Biochemist: Let's set out the two proteins first. The target is phage tail assembly chaperone G from Macrococcus, possibly one domain of it.
Target sequence: MRKINLITDLEKGTKKEFTSSFTKGSLAMRALKIGKAFEDMPEGVTPDIELIDELADVVAESYNGQFTKEEMLDGIDAPELFEILMEQLQSIFAKKEVSDTTKDFLDKKNK
The binder is a 68-residue minibinder.
Starting sequence: SLWFRYRVRRLIRLARRALDGDADEDDLGYLGNYSLDELDRMFERYERQYPDDEEFAEAYERWRRARQ

The predicted pose of the binder on its target:
Amino acid sequence: MRKINLITDLEKGTKKEFTSSFTKGSLAMRALKIGKAFEDMPEGVTPDIELIDELADVVAESYNGQFTKEEMLDGIDAPELFEILMEQLQSIFAKKEVSDTTKDFLDKKNK
Amino acid sequence: SLWFRYRVRRLIRLARRALDGDADEDDLGYLGNYSLDELDRMFERYERQYPDDEEFAEAYERWRRARQ
Repeated sequence: MRKINLITDLEKGTKKEFTSSFTKGSLAMRALKIGKAFEDMPEGVTPDIELIDELADVVAESYNGQFTKEEMLDGIDAPELFEILMEQLQSIFAKKEVSDTTKDFLDKKNK
Repeated sequence: SLWFRYRVRRLIRLARRALDGDADEDDLGYLGNYSLDELDRMFERYERQYPDDEEFAEAYERWRRARQ
């Protein structure tokens, strides 16, 4: 399950948490193409605006109409925008746990 | 790559939250996509590539202590 916190009322500072539990396979394929573009990108290269714009499209669509792309972009502070979009992209492919030892170790420390 | 940088920054941040007792089930689930050995290798690689990232270095020191 993925989640995102968006500012929905700037004057009041209201934030709302949205969740996504399902991502269409066609959208996941678009996300893969974007992820490969970032994986192939050398250190120090600035992503072009068209790639970032497509990333925003995919992330917004992955929340299944709970907000528009514009509402998402306006709900994130500008310095945090790219990091949040990248986190969302990388989370689209998160699956159920594959390492019980990692979870067990961290559960013990998380207490 | 830019992909690797952002992935490891997220992982170390979540690992630190887990070590602080502040991680939720989704945080632990995301970390659980990786073995402990994979996390060790990614963090070690990140330290070599970004030696000036002091925030990461602090969190990674705590991770290493927890792993012992």
Which part of the target are we looking at?

Structural biologist: A mostly helical surface. One stretch runs from G35 to P47, with F38 and M41 giving grease and E43 giving charge. A helix from F82 to F93 adds E83, M86, E87 and Q90. Then come the A94 to S99 loop and a C-terminal helix with K103, F105, L106 and K109. K3 sits at the edge. Remember that every structure and every verdict here comes out of a model; nothing has been measured at the bench.

Biochemist: Then take W3F, in the binder's first helix. One aromatic ring replaces another, but the indole NH goes.

Structural biologist: W3F is predicted to be harmful, so the starting design remains the incumbent. The contacts can't say why: neither the incumbent nor the mutant has a modelled pose firm enough to trust. Phenylalanine is smaller and purely nonpolar, but linking that to the result would be a guess.

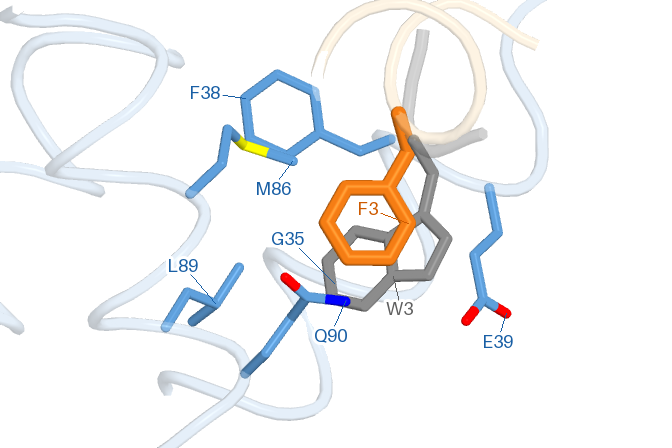
Close-up of W3F, with the old side chain in gray, the new one in orange and the target's G35, F38, E39, M86, L89 and Q90 in blue. Each close-up shows one of several predicted models, with close polar atoms joined by dashes; some don't hold up in repeat predictions, and the text doesn't count them.

Biochemist: Next, N33Q in the binder's second helix. The amide stays and the side chain grows by one carbon.

Structural biologist: That mutant is superior by the score and becomes the incumbent. A confident contact now appears: Q33 lies against the target's A94 and K95, and its side chain hydrogen-bonds to the backbone of K95. We have no reliable earlier pose to compare, but the extra length plausibly helps the amide reach that loop.

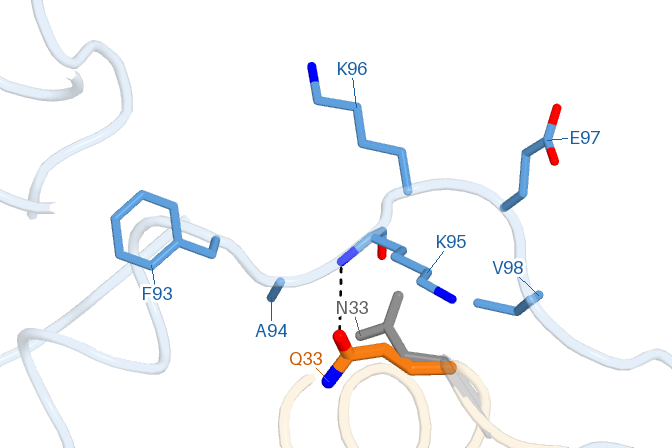
Close-up of N33Q, with the target's F93, A94, K95, K96, E97 and V98.

Biochemist: On that new incumbent, R10L. Helix 1 trades a long cation for a greasy side chain.

Structural biologist: The predicted effect is negative, and the incumbent stands. R10 hydrogen-bonds through its side chain to the backbone of the target's E87 and also to S91, while resting against E87. L10 keeps only the resting contact. Leucine can't hydrogen-bond through its side chain, which probably costs more than the new contacts D26 makes with the target's M1 bring in.

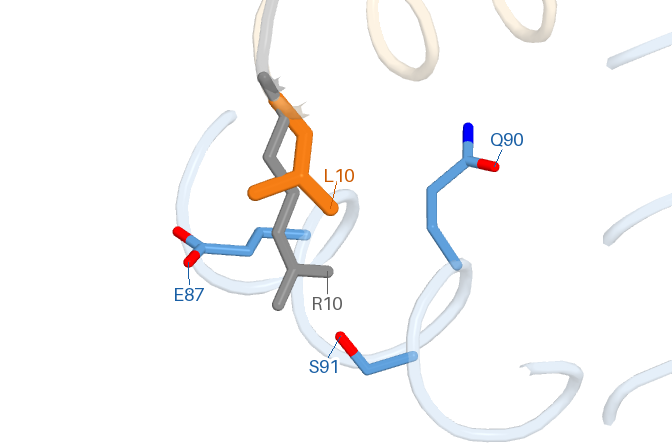
Close-up of R10L, with the target's E87, Q90 and S91.

Biochemist: L28I, in helix 2, keeps the same atoms and only moves the branch.

Structural biologist: It is predicted to be helpful, and I28 carries forward. L28 touches the target's L106; I28 touches both L106 and K103. Elsewhere, the binder's E25 loses its salt bridge with K103. The broader nonpolar contact may outweigh that loss, though the difference in shape is subtle.

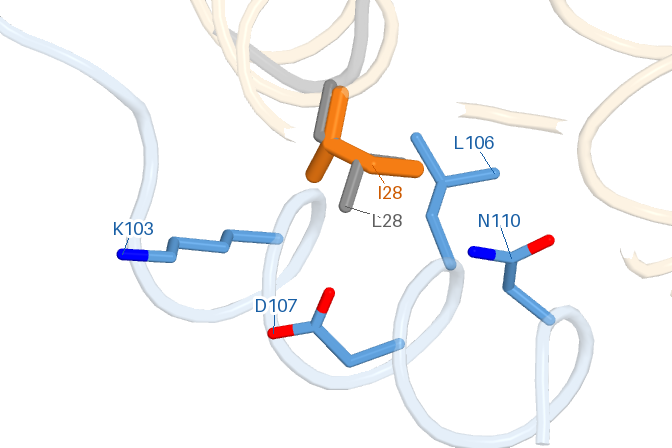
Close-up of L28I, with the target's K103, L106, D107 and N110.

Biochemist: Now Q49R in helix 3, which puts a positive charge where there was a neutral amide.

Structural biologist: Predicted to be neutral, so the incumbent keeps Q49. That glutamine has no steady contact with the target, whereas R49 forms a salt bridge with the target's E43. An extra ion pair can bring little if water already satisfies both charges, and that may be the case here.

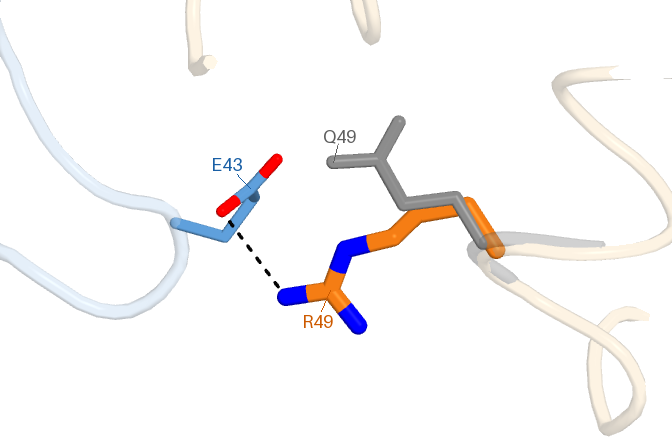
Close-up of Q49R, with the target's E43.

Biochemist: Back to helix 1 for R10N. This one is polar, but short and uncharged.

Structural biologist: The R10N mutant is inferior by the score and is dropped. N10 still leans on the target's E87, but the hydrogen bonds to E87's backbone and to S91 are gone. New contacts from R13 to E83 and from Y30 to S91 don't rescue the prediction. Taken with R10L, this suggests that polarity alone isn't enough and that arginine's reach or charge matters.

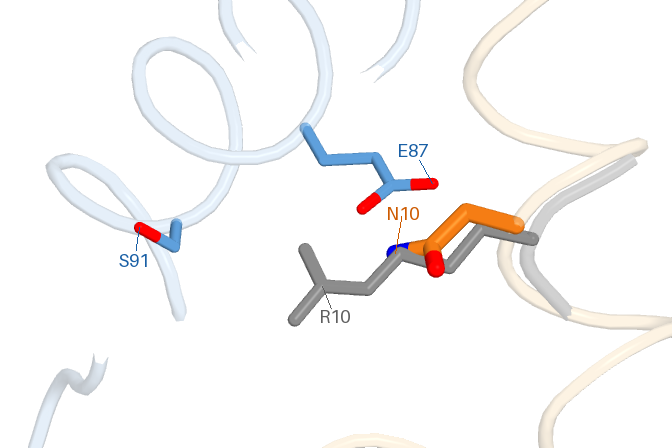
Close-up of R10N, with the target's E87 and S91.

Biochemist: What about Q33N? It puts the original asparagine back, now alongside I28.

Structural biologist: It is predicted to be deleterious, so Q33 stays. Q33's hydrogen bond to the backbone of the target's K95 disappears, and N33 merely grazes A94, K96, E97 and V98. The amide is the same, so the lost length is the likely culprit, in line with the earlier N33Q result.

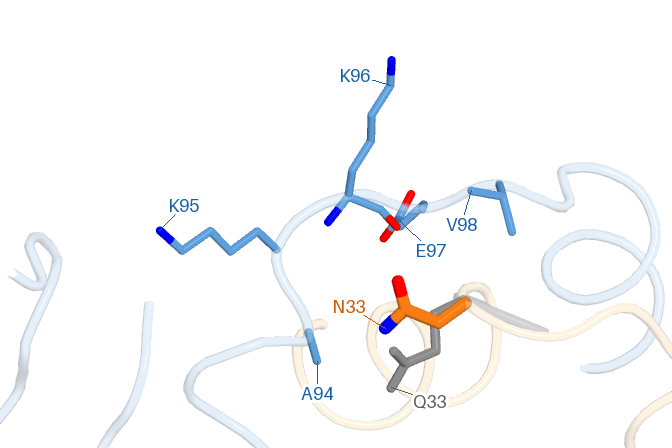
Close-up of Q33N, with the target's A94, K95, K96, E97 and V98.

Biochemist: One residue back, G32A adds a single methyl group to helix 2.

Structural biologist: The predicted effect is positive, and large. A32 enters the incumbent. G32 offers only a hydrogen bond between its backbone and that of the target's S99. A32 keeps that bond and also touches V98, T102 and K103. The methyl adds nonpolar surface, and alanine suits a helix better than glycine does; either could contribute.

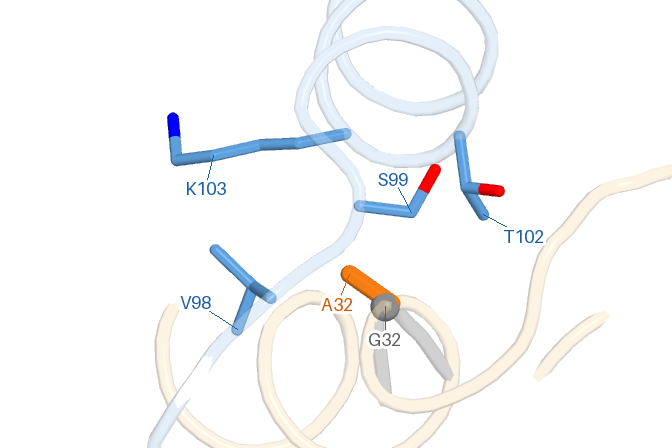
Close-up of G32A, with the target's V98, S99, T102 and K103.

Biochemist: W3M returns to the start of helix 1, swapping the indole for a flexible, nonpolar chain.

Structural biologist: It is predicted to be harmless, about level with the incumbent, which retains W3. The tryptophan sits among the target's G35, F38, E39, M86, L89, Q90 and F93, with a backbone hydrogen bond to Q90. M3 covers most of that patch, loses Q90 and F93, and gains a backbone pairing with F38. Nearby, S1 and L2 pick up contacts with E39 and M41, while Y50 loses its hydrogen bond to E43. Methionine is greasy enough to fill much of the same space, so the gains and losses may roughly cancel.

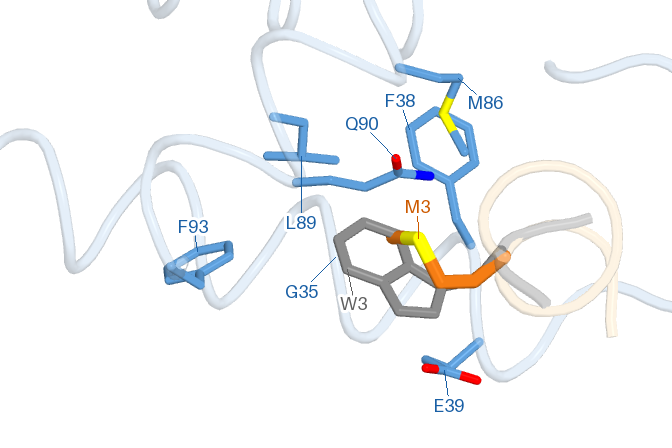
Close-up of W3M, with the target's G35, F38, E39, M86, L89, Q90 and F93.

Biochemist: Y50H, in a binder loop, exchanges a phenol for a smaller imidazole.

Structural biologist: This mutant is superior by the score and becomes the incumbent. Y50 both hydrogen-bonds to the target's E43 and rests against it; H50 keeps the hydrogen bond alone. Meanwhile, L2 gains contact with M41, including a backbone pairing, and W3 gains one with F38. Histidine can carry a positive charge, which would suit an acidic neighbor, but the contacts don't settle whether that drives the gain.

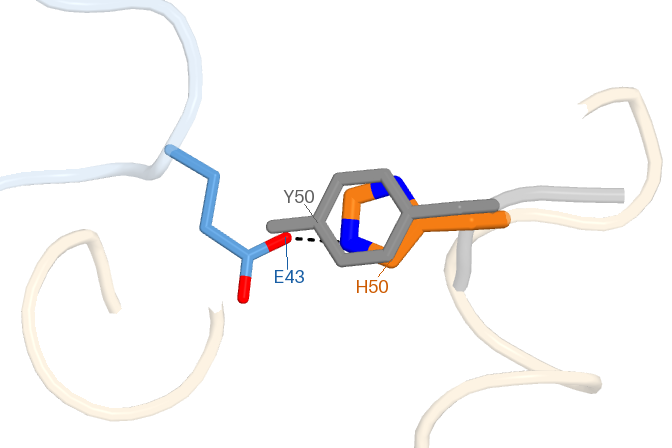
Close-up of Y50H, with the target's E43.

Biochemist: R7S, in helix 1, removes a long charged side chain and leaves a small hydroxyl.

Structural biologist: Predicted to be harmful, so R7 stays. Oddly, S7 gains a hydrogen bond to the target's Q90, which R7 only brushes. In the same model, W3 loses its own backbone hydrogen bond to Q90. One contact may simply have replaced another, with the arginine's length and charge lost as well.

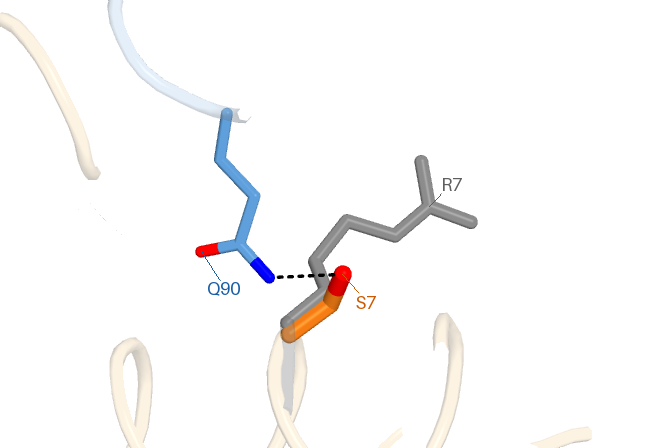
Close-up of R7S, with the target's Q90.

Biochemist: G21Y places a large aromatic ring in the loop after helix 1.

Structural biologist: The predicted effect is strongly negative, and the incumbent keeps G21. The glycine only skims the target's N110 and K111, while Y21 lies firmly against K109, N110 and K111. More contact, then, but a much worse prediction. I28 also loses its touch on N110. Glycine allows backbone shapes that other residues resist, so the loop may be strained, though the contacts can't prove it.

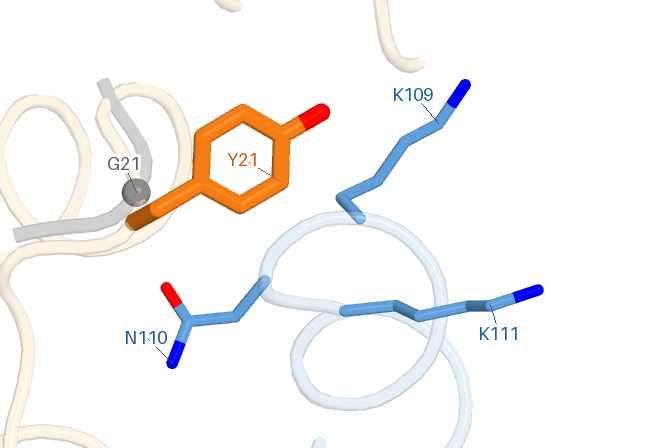
Close-up of G21Y, with the target's K109, N110 and K111.

Biochemist: D26E, in helix 2, lengthens an acid by one carbon.

Structural biologist: By the score it is neither superior nor inferior, so D26 remains. Both acids form a salt bridge with the target's K3. E26 also rests against K3, and Q33 touches K95, without any predicted benefit. The negative charge probably matters more here than the exact length.

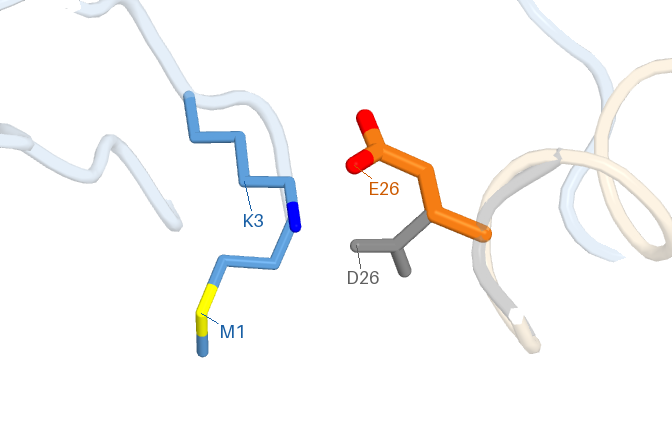
Close-up of D26E, with the target's M1 and K3.

Biochemist: R7K revisits position 7, this time keeping the positive charge.

Structural biologist: It is predicted to be neutral, and the incumbent is unchanged. K7 grazes the target's Q90 just as R7 does. Set beside the harmful R7S, that hints that a long, positively charged side chain is what this position needs, rather than arginine specifically.

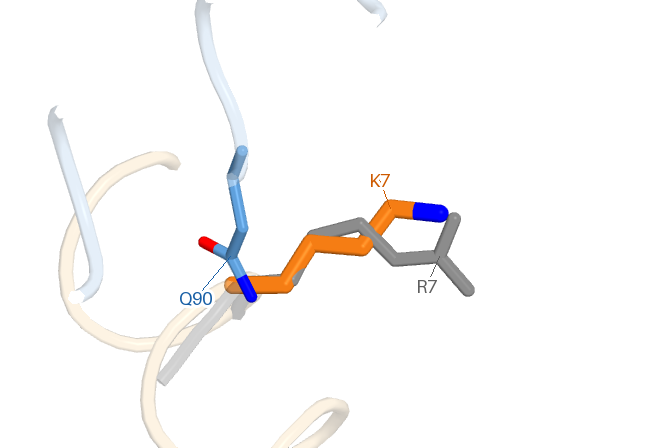
Close-up of R7K, with the target's Q90.

Biochemist: The same exchange two residues earlier, then: R5K.

Structural biologist: Harmless, according to the prediction, and R5 stays. Its side chain hydrogen-bonds to the backbone of the target's E43 and rests against that residue. K5 loses the hydrogen bond but keeps the resting contact. A positive charge beside an acid survives the mutation, which may be why little changes.

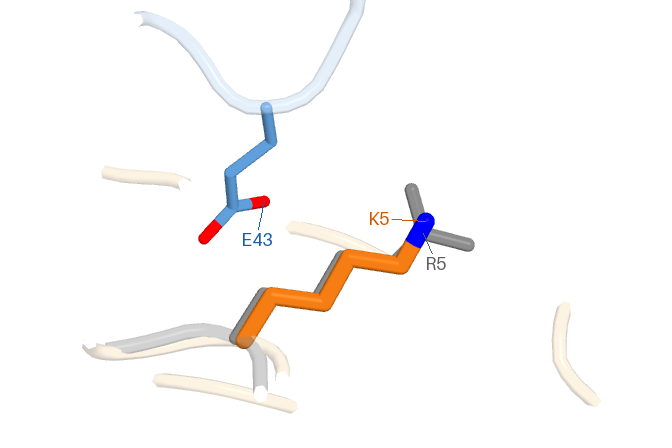
Close-up of R5K, with the target's E43.

Biochemist: A23Y goes into the loop leading to helix 2, replacing a methyl with a bulky phenol.

Structural biologist: It is predicted to be deleterious by a wide margin, and A23 is retained. A23's backbone hydrogen-bonds to the target's N110. Y23 gives that up and only skims D107. D22 loses its backbone hydrogen bond to N110 too, I28 parts from N110, and W63 from L106. The ring's bulk probably pushes this loop away from the target.

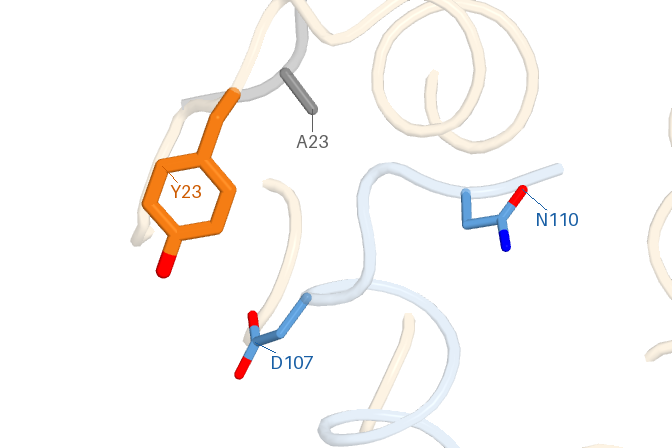
Close-up of A23Y, with the target's D107 and N110.

Biochemist: And A18G, near the end of helix 1, which deletes just a methyl?

Structural biologist: The mutant is far inferior by the score, so A18 stays. The residue itself hardly changes its contacts: alanine and glycine alike lightly touch the target's L106, K109 and N110. The losses lie elsewhere, with A32 leaving K103, W63 leaving L106 and A66 leaving K109. Glycine makes helices more flexible, so the binder may hold its shape less well.

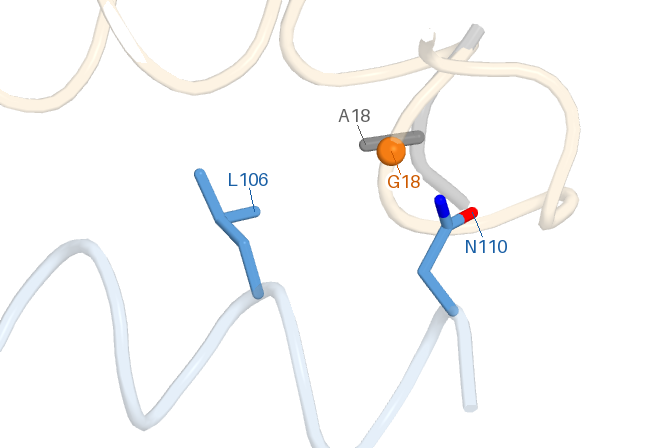
Close-up of A18G, with the target's L106 and N110.

Biochemist: Q33V brings us back to position 33, with a branched, nonpolar side chain.

Structural biologist: The predicted effect is negative and large, so the incumbent keeps Q33. The glutamine touches the target's A94 and hydrogen-bonds to the backbone of K95. V33 rests against K95 but can't make that hydrogen bond with its side chain, which likely explains much of the drop.

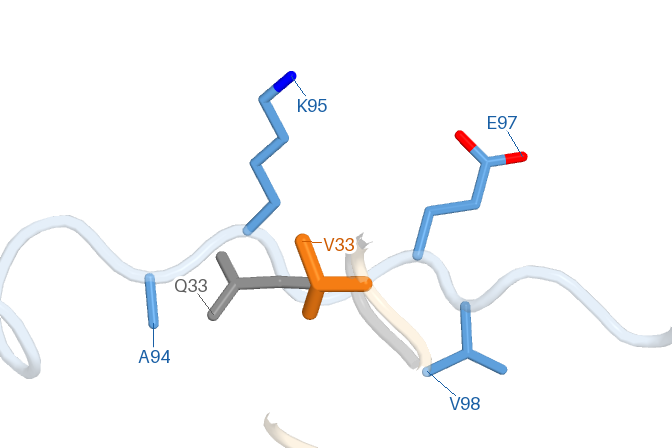
Close-up of Q33V, with the target's A94, K95, E97 and V98.

Biochemist: Where does that leave the overall best design?

Structural biologist: It is the incumbent carrying N33Q, L28I, G32A and Y50H. It is predicted to be far better than the starting design, with a confidently modelled interface.
Final sequence: SLWFRYRVRRLIRLARRALDGDADEDDIGYLAQYSLDELDRMFERYERQHPDDEEFAEAYERWRRARQ

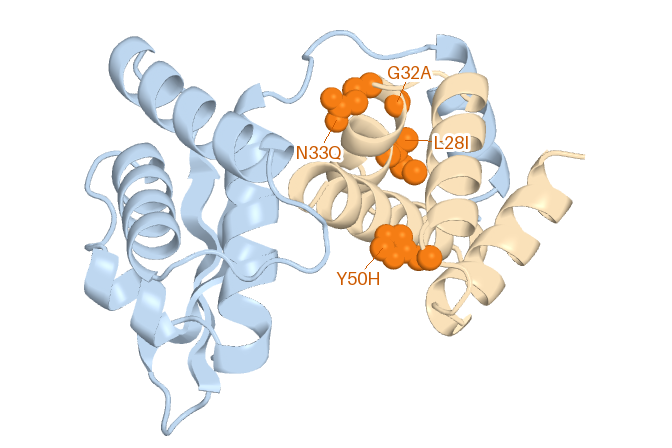
The whole final complex, with the target in pale blue, the binder in pale orange and the side chains that differ from the start as orange spheres.

Biochemist: So what does this target want from a binder?

Structural biologist: The predictions favor a greasy start to helix 1. L2, W3 and Y6 cover the target's F38, M41, F82 and M86. At position 3, methionine does as well as tryptophan; phenylalanine scores worse, but was tried only before there was a reliable pose.

Next to that, they favor positive charge facing the target's acids. R9 and R13 pair with E83, and R13 also with E87. Position 10 wants arginine over leucine or asparagine, while positions 5 and 7 accept lysine. At E43, H50 is favored over tyrosine, yet an added salt bridge from R49 brings nothing.

Biochemist: And the other half of the interface?

Structural biologist: There, helix 2 wants I28 against K103 and L106, a small A32 beside V98 and T102, and at position 33 a side chain that is both long and polar, to reach K95's backbone. Asparagine is too short and valine can't hydrogen-bond. An acid at position 26 suits K3, whether aspartate or glutamate. L36 and W63 add nonpolar cover over F105, with W63 also reaching L106.

As for what to avoid, the predictions warn against bulky rings at G21 and A23, where the loop runs close to N110, and against glycine at positions 18 and 32 in the helices. They also warn against counting contacts alone: Y21 gains several and still fares far worse.